# Fitting a nanobody to a charged helical surface

How can a binder cover exposed hydrocarbon without stranding the charges around it? This site, on a CHAD domain-containing protein from the Pseudomonas syringae group, poses that problem: its helices and an adjoining loop mix leucine, tryptophan and valine with acidic and basic side chains.

Target sequence: MQQRQGMLRGLRKTIEKRMDKQWSKLRVAIAEPGHDRHDLRLLIKRVRYAAEAYPELSHQPKNMQARLKAAQGELGDWHDHLQWLAQAAEQPDLAPCIAGWQIGIVRAERKAEASLKRLAKACF

Starting nanobody: EVQLVESGGGLVQAGGSLRLSCAASGSILGYTQMGWYRQAPGKQRVVVASIWLSGITMYSNSVKGRFTISRDNAKNTVYLQMNSLKPEDTAVYYCWLRDFLKGNYWGQGTQVTVSS

Co-folded model of the target and the binder:
Amino acid sequence: MQQRQGMLRGLRKTIEKRMDKQWSKLRVAIAEPGHDRHDLRLLIKRVRYAAEAYPELSHQPKNMQARLKAAQGELGDWHDHLQWLAQAAEQPDLAPCIAGWQIGIVRAERKAEASLKRLAKACF
Amino acid sequence: EVQLVESGGGLVQAGGSLRLSCAASGSILGYTQMGWYRQAPGKQRVVVASIWLSGITMYSNSVKGRFTISRDNAKNTVYLQMNSLKPEDTAVYYCWLRDFLKGNYWGQGTQVTVSS
């Protein structure tokens, strides 16, 4: 009984430390001028999934989960536009879509940046 | 496939200004982020500034307020306006382009020397 409870406390602390480390990585990555946004999207997913798996261990501020979802969604939209433009580079019949998709990716990037700024504020 | 050609480096007195340019050519139909890194003698190459296709800019803390990054998307050219230069800014400056589908590309580097 007592040894099992001590083991569970040790596991809880280990999980909390991992979550704090992921948060610290995310905070630094958002501010890094050379950060790869593909990697940032993955890091946001890891933070979300950890918080969803261990909700009782989450020390998240109010609205944090919504901000994570928003940032992930906006980065996803940006990524989709990137893939569409890549396809257009390889397929001449998609050339008429390029101008619209170039406008779309710029808009998606601005939305993603706005959501990342909101997320960064929630982390402090 | 992607080539980066830098210009504008040189020797300047502290407090002076310099403008770096970098023209990208080749297969640049994907979405890109462009920027500048620098490497001081005996140190690691570190990011100075970056700019996205949308015009969103980010700066390292050491250059905020003194340096301005800009890009001309029609020419695939990135610029770095460096004002209020300090001896600590002395480094080889590398143009950098990240194609989010093809990876990172680097220029040959241009020397910036700031004398006291």

The structures and every rise or fall in binding are computational predictions, unconfirmed by measurement. Numbering runs sequentially along each chain, without an antibody scheme. Each step mutates the current lead, initially the starting nanobody, and is compared with it.

## Step 1

The mutation p.Ile56Asp replaces a CDR2 side chain lying against target Glu109, Arg110 and Glu113. The variant is far less likely to bind, by the model, and is dropped. It finds no reliable pose, probably because a carboxylate beside two glutamates trades packing for repulsion.

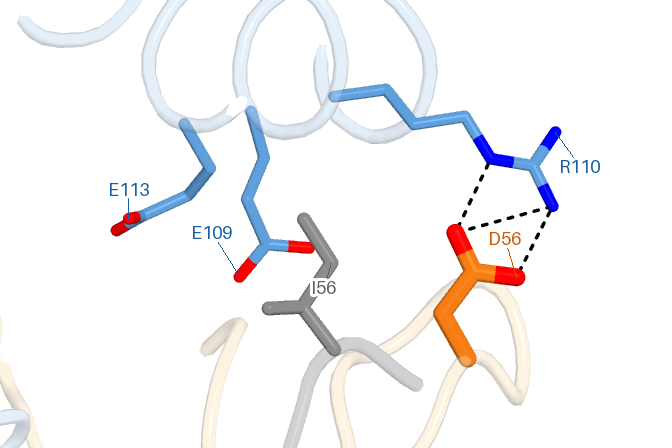
Binder p.Ile56Asp beside target Glu109, Arg110 and Glu113, with the old side chain gray, the new one orange and target residues blue. In every panel, a dashed line is a polar contact in that particular model; only those that persist from model to model count as bonds in the text.

## Step 2

This step combines p.Tyr31Phe, p.Ser54Lys, p.Met58Leu and p.Leu101Asn. Binder Tyr31 and Ser54 both hydrogen-bond to target Glu109, while Met58 touches target Ala31 and Pro33, and Leu101 meets target Leu82 and Ala86.

The variant comes out far behind in the prediction, with no dependable placement. Removing both hydroxyls near that glutamate may contribute, but no mutation is isolated.

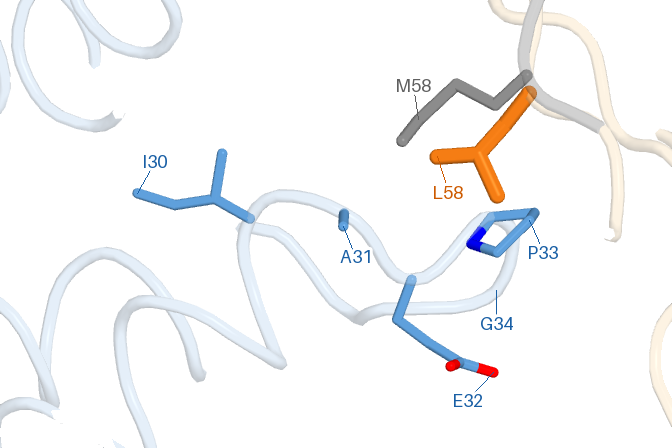
Binder p.Met58Leu, overlaid on the earlier pose, near target Ala31, Glu32 and Pro33.

## Step 3

Next come p.Ser54Asp, p.Tyr59Phe, p.Arg98Ser and p.Phe100Leu. Binder Ser54 bonds to target Glu109, and Tyr59 grazes target Pro33. In CDR3, Arg98 engages target Gly34 and Asp36, and Phe100 covers target His38, Trp78 and Leu82.

The modelled interface deteriorates sharply, leaving the pose uncertain. Adding an acid and removing a base plausibly suits these acidic neighbors poorly.

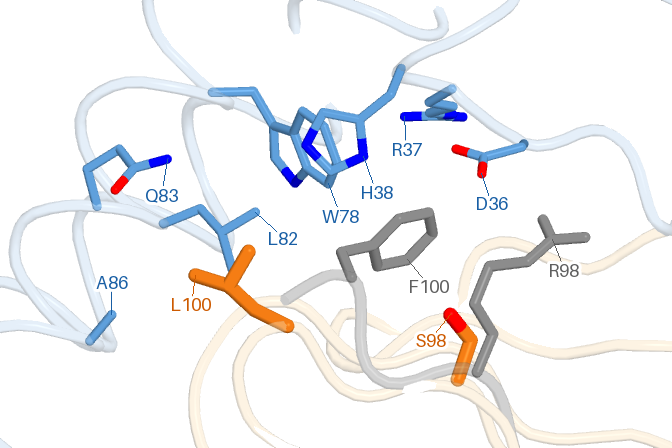
Binder p.Phe100Leu and p.Arg98Ser, overlaid on the earlier pose, near target Asp36, His38, Trp78 and Leu82.

## Step 4

On its own, p.Trp52Gly removes a CDR2 ring resting against target Arg37 and Glu109. The modelled interaction gets stronger, and this variant becomes the current lead.

The glycine only brushes target Glu109, but the pose shifts. Binder Leu29, Thr32 and Gln33 gain contacts with target Ile98, Leu82 and Gly34, respectively, while binder Tyr31 lets go of target Trp78, Ile105 and Glu109. The bulky ring may have been obstructing a better fit.

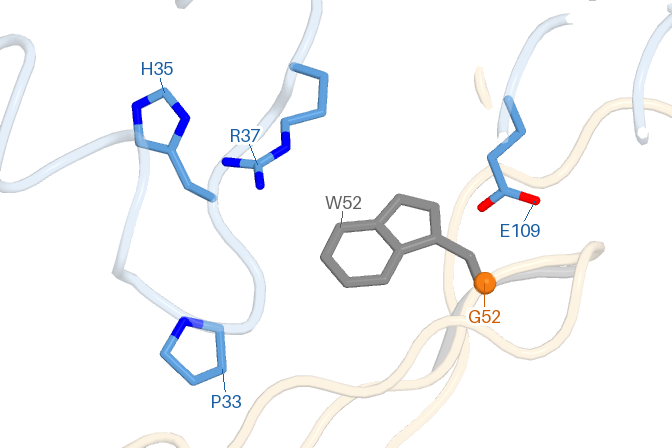
Binder p.Trp52Gly near target Pro33, Arg37 and Glu109.

## Step 5

Here the mutations are p.Thr32Ser, p.Ser50Asp, p.Tyr59Asp and p.Arg98Asn. Binder Thr32 touches target Leu82, Ser50 and Tyr59 skim target Pro33, and Arg98 engages target Gly34 and Asp36.

The variant scores below the current lead in the model. Binder Asp50 hydrogen-bonds to the backbone of target Gly34, but Ser32 and Asn98 keep no steady contact. Those losses may outweigh the gain.

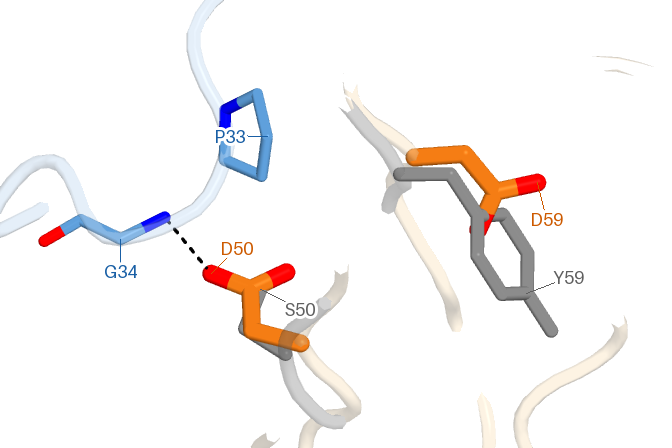
Binder p.Ser50Asp and p.Tyr59Asp near target Pro33 and Gly34.

## Step 6

The pair p.Gly30Leu and p.Leu101Pro alters CDR1 and CDR3. Binder Gly30 scarcely reaches target Leu82 and Leu85, and Leu101 contacts target Ala86. This variant comes out ahead in the prediction, and both mutations are carried forward.

Binder Leu30 now nestles against target Leu85, while Pro101 has no steady partner. Binder Thr32 gains target Trp78, and Arg98 forms a salt bridge with target Asp36. Added nonpolar coverage and a stiffer CDR3 could both help.

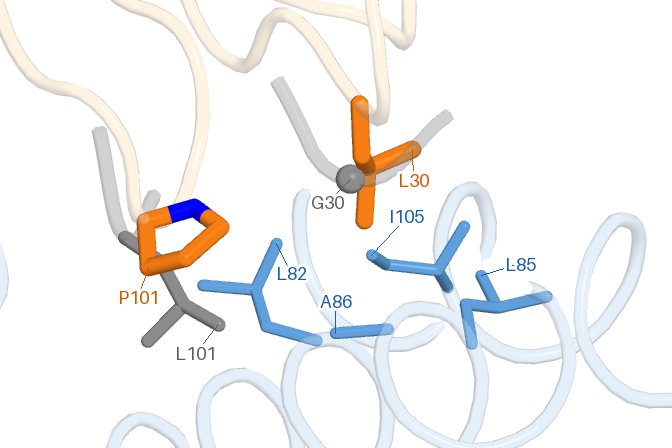
Binder p.Gly30Leu and p.Leu101Pro near target Leu82, Leu85 and Ala86.

## Step 7

This step pairs p.Ser54Val with p.Tyr59Leu. Binder Ser54 sits against target Val106, Glu109 and Arg110, bonding to the last two through its backbone and to Glu109 through its hydroxyl. Binder Tyr59 grazes target Pro33.

The modelled interaction gets much weaker. Valine retains the packing, but only the backbone bond to target Glu109 survives. Binder Leu59 stays marginal, so the lost hydrogen bonds are the likelier cause.

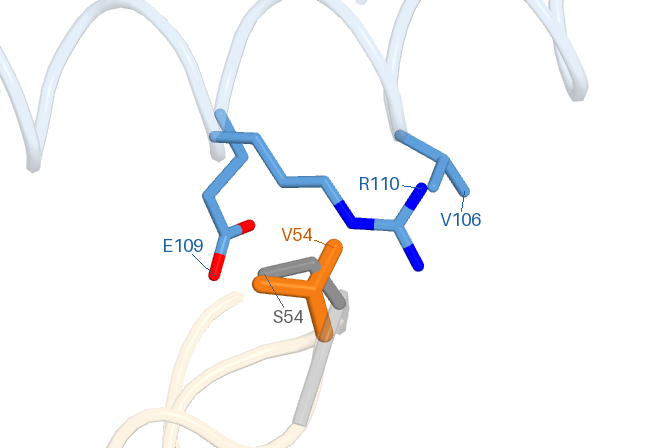
Binder p.Ser54Val against target Val106, Glu109 and Arg110.

## Step 8

With p.Thr32Arg and p.Gly52Pro, the binder changes a threonine touching target Trp78 and Leu82 and a glycine brushing target Glu109. The result is less likely to bind, by the model.

Binder Pro52 contacts target Glu109, but Arg32 finds no steady partner, and the salt bridge to target Asp36 disappears. Arginine may fit the nonpolar patch badly, or proline may constrain CDR2.

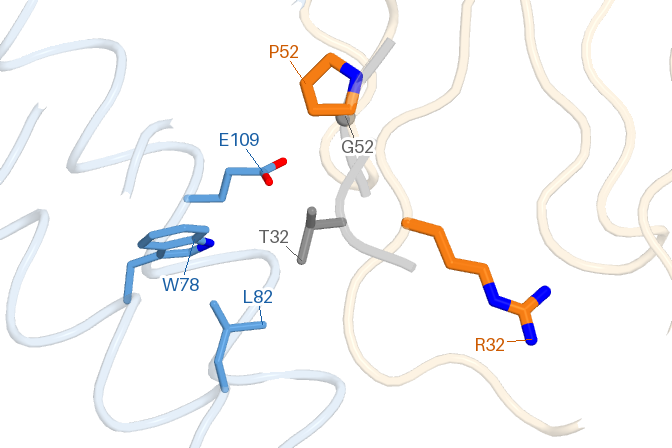
Binder p.Thr32Arg and p.Gly52Pro near target Trp78, Leu82 and Glu109.

## Step 9

CDR2 receives p.Ser50Thr, p.Leu53Ser, p.Ser54Asn and p.Gly55Asn. Binder Ser50 holds target Pro33 and Gly34, Leu53 leans on target Ile105, and positions 53 to 55 all meet target Glu109.

The variant scores far below the current lead in the model and has no trustworthy pose. So much change probably disturbs the loop's fit against the helix.

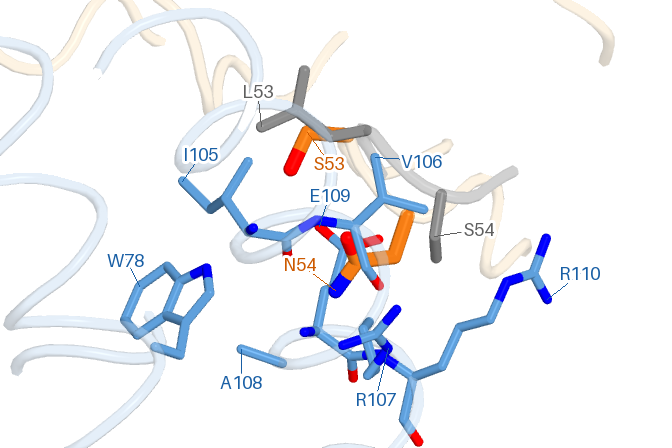
Binder p.Ser54Asn and p.Leu53Ser, overlaid on the earlier pose, near target Ile105, Val106, Glu109 and Arg110.

## Step 10

The single mutation p.Ser54Met replaces the serine bonded to target Glu109 and Arg110. The modelled interface deteriorates severely, and no convincing pose emerges. Methionine is longer and lacks a hydroxyl, suggesting that this spot needs small size, a hydrogen-bond donor, or both.

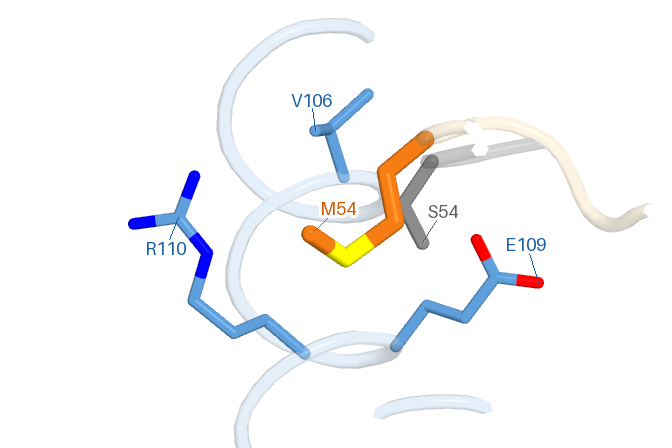
Binder p.Ser54Met near target Val106, Glu109 and Arg110.

## Step 11

This variant carries p.Leu30Glu, p.Thr32Asn, p.Ser50Gly and p.Ile56Phe. The old residues touch, in order, target Leu85, Trp78 and Leu82, Pro33 and Gly34, and Arg110 and Glu113. It falls far behind in the prediction.

The nanobody docks differently. Binder Glu30 pairs with target Arg48 but lies near like-charged Glu52, and binder Phe56 moves to target Asp80 and His81. Altering several anchors together probably undoes the original fit.

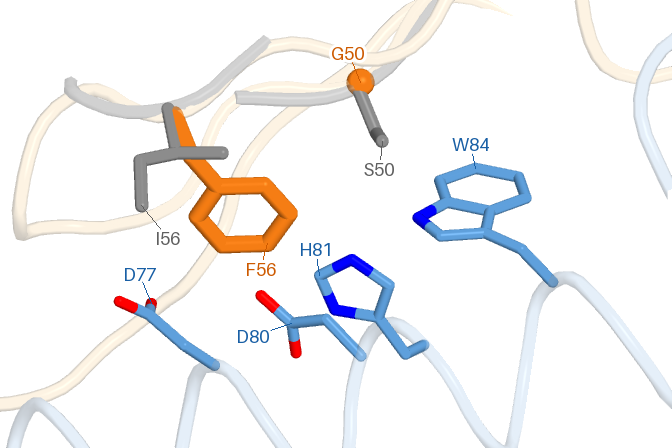
Binder p.Ile56Phe and p.Ser50Gly near target Asp80, His81 and Trp84, with the old binder overlaid on the new pose.

## Step 12

Here p.Tyr59Leu accompanies p.Phe100Met. Binder Tyr59 grazes target Pro33, and Phe100 covers target Leu82, Gln83 and Ala86. The prediction is essentially unchanged, and the current lead stays.

Methionine keeps target Leu82 and Ala86, so an aromatic ring appears dispensable. Tolerance of binder Leu59 here also points to Val54 as the problem in step 7.

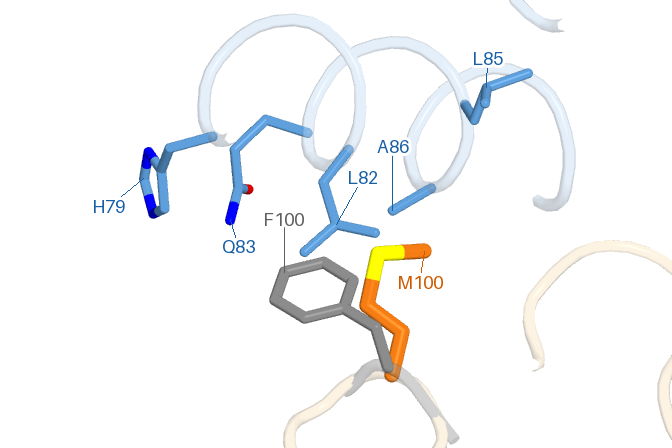
Binder p.Phe100Met near target Leu82, Gln83 and Ala86.

## Step 13

The mutations are p.Tyr31Ile, p.Leu53Val, p.Met58Lys and p.Asp99Leu. Binder Tyr31 and Asp99 have no steady contacts, Leu53 touches target Ile105 and Glu109, and Met58 lies along target Ala31 to Pro33. The modelled interface improves, and all four enter the current lead.

Binder Lys58 forms a salt bridge with target Glu113 while touching Pro33 and His35, and binder Val53 meets target Val106. Binder Ile31 and Leu99 remain unengaged. Elsewhere, binder Lys102 pairs with target Asp39, and the backbone of binder Thr32 bonds to target Arg37. Better charge matching is a plausible reason, though no mutation can take the credit alone.

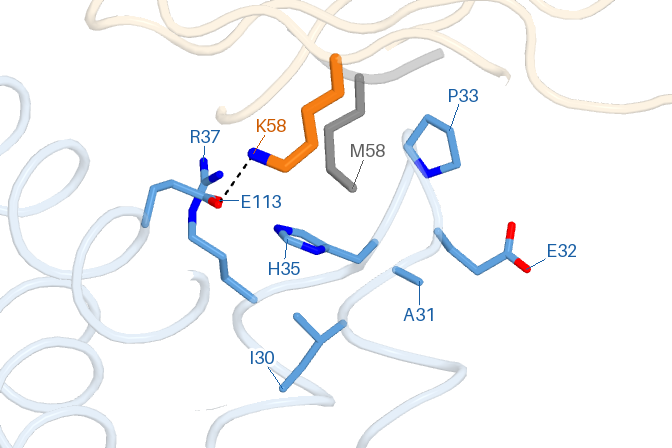
Binder p.Met58Lys near target Pro33, His35 and Glu113.

## Step 14

CDR3 takes p.Arg98Phe and p.Phe100Ile. Binder Arg98 bonds to the backbone of target Gly34 and His35 and pairs with Asp36, while binder Phe100 covers target His79, Leu82 and Gln83.

The modelled interaction gets weaker. Both new side chains gather at target Leu82, and binder Leu30 loses target Leu85 and Ala86. The new packing apparently cannot replace arginine's polar network.

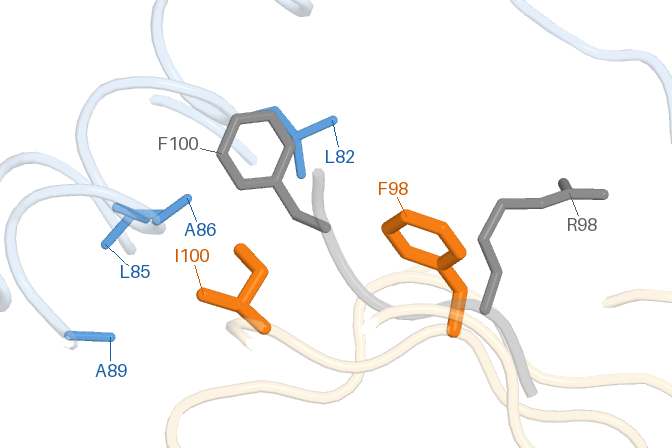
Binder p.Phe100Ile and p.Arg98Phe near target Leu82 and Leu85, with the old binder overlaid on the new pose.

## Step 15

In p.Gln33His and p.Tyr59Ile, the binder replaces a glutamine bonded to the backbone of target His35 and a tyrosine skimming target Pro33. The variant comes out behind in the prediction.

Binder His33 rests against target Trp78 instead, and Ile59 has no steady contact. Bonds to target Arg37 and the Pro33 backbone also vanish. Although binder Tyr37 gains one to target Glu32, the hold on the loop seems looser.

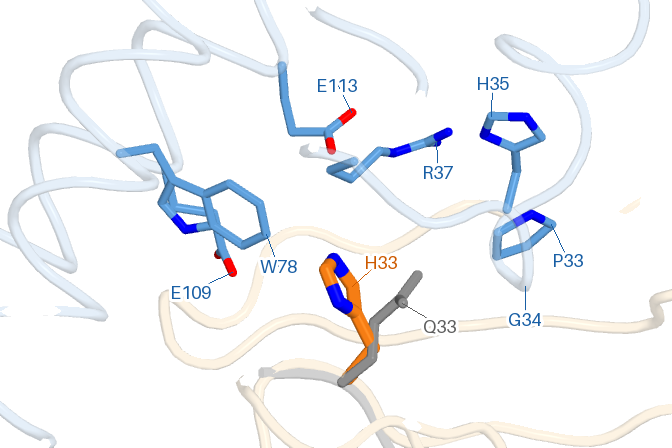
Binder p.Gln33His near target His35, Arg37 and Trp78.

## Step 16

Alone, p.Ser54Tyr replaces the serine set against target Val106, Glu109 and Arg110. This variant is much less likely to bind, by the model.

Tyrosine reaches target Ile105 and Val106 and keeps the backbone bond to Glu109, but loses the other hydrogen bonds. A hydroxyl apparently helps only at the right distance from the backbone.

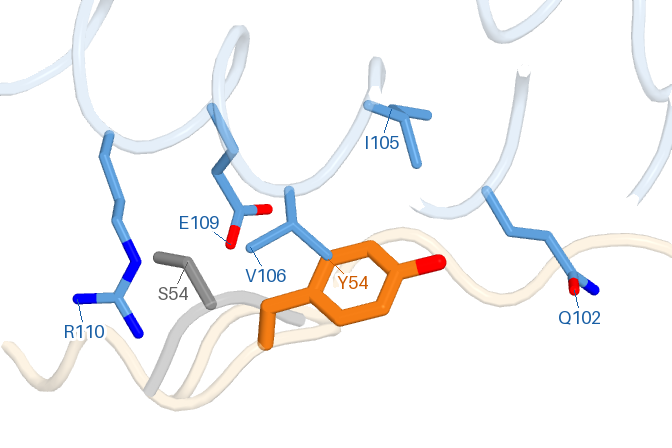
Binder p.Ser54Tyr near target Ile105, Val106 and Glu109.

## Step 17

This step joins p.Ser50Thr, p.Ser54Lys, p.Lys58Glu and p.Pro101Phe. The old residues respectively bond to target Pro33, bond to Glu109 and Arg110, pair with Glu113, and brush His38.

The modelled interaction weakens greatly, with no credible pose. Crowding at binder position 54 and a reversed charge facing target Glu113 are both plausible causes.

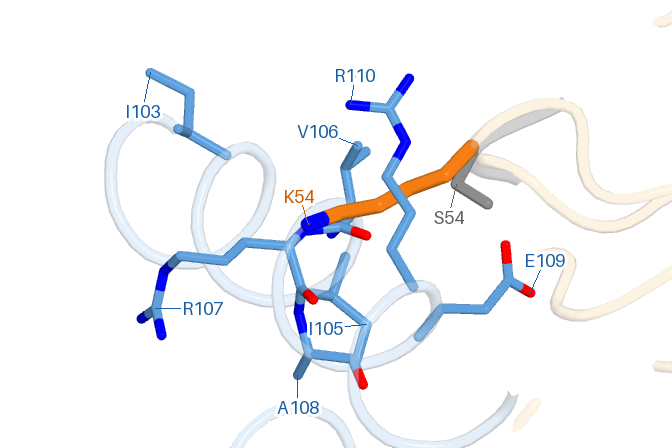
Binder p.Ser54Lys, overlaid on the earlier pose, near target Val106, Glu109 and Arg110.

## Step 18

The mutations p.Ser54Phe and p.Lys58Tyr put rings in place of the side chains bonded to target Glu109 and Glu113. The variant scores far below the current lead in the model, and its placement is unresolved. Neither ring is likely to reproduce the polar interaction it replaces.

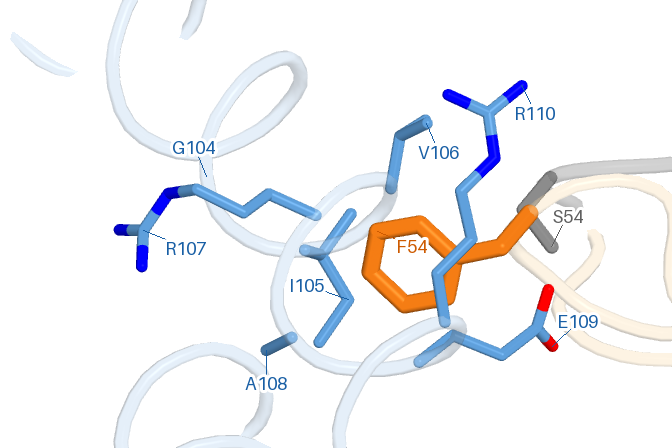
Binder p.Ser54Phe, overlaid on the earlier pose, near target Val106, Glu109 and Arg110.

## What this target wants

The best design comes from step 13 and combines p.Gly30Leu, p.Tyr31Ile, p.Trp52Gly, p.Leu53Val, p.Met58Lys, p.Asp99Leu and p.Leu101Pro. It comes out far ahead of the start in the prediction, with a confidently modelled interface.

Final nanobody: EVQLVESGGGLVQAGGSLRLSCAASGSILLITQMGWYRQAPGKQRVVVASIGVSGITKYSNSVKGRFTISRDNAKNTVYLQMNSLKPEDTAVYYCWLRLFPKGNYWGQGTQVTVSS

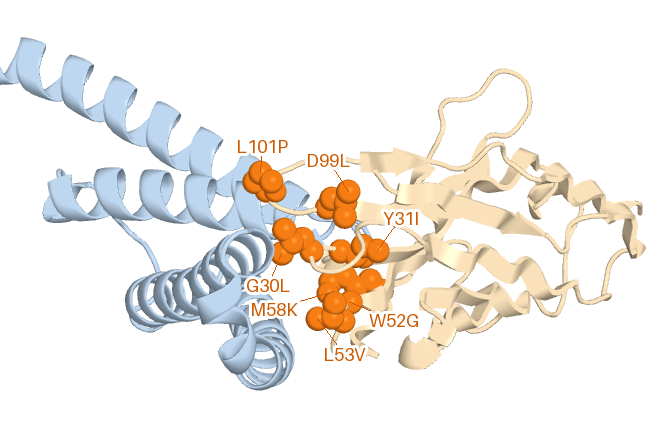
The final complex, with the target pale blue, the binder pale orange and side chains that differ from the start as orange spheres.

The predictions favor a compact CDR2 against the target helix bearing Glu109. Binder position 54 needs serine's short hydroxyl, since every variant replacing it fares much worse. Position 52 does better as glycine than tryptophan, and nonpolar Val53 and Ile56 flank the serine.

The favored designs cover the target's Trp78, Leu82, Leu85 and Ala86 patch with binder Leu30, Thr32 and phenylalanine or methionine at 100. Binder Gln33 and Ser50 hydrogen-bond to the target loop's backbone, while Lys58, Arg98 and Lys102 pair with target Glu113, Asp36 and Asp39, respectively.

The predictions argue against acids facing the target's glutamates, bulk at binder positions 52 and 54, and exchanging well-placed polar bonds for extra hydrophobic contact.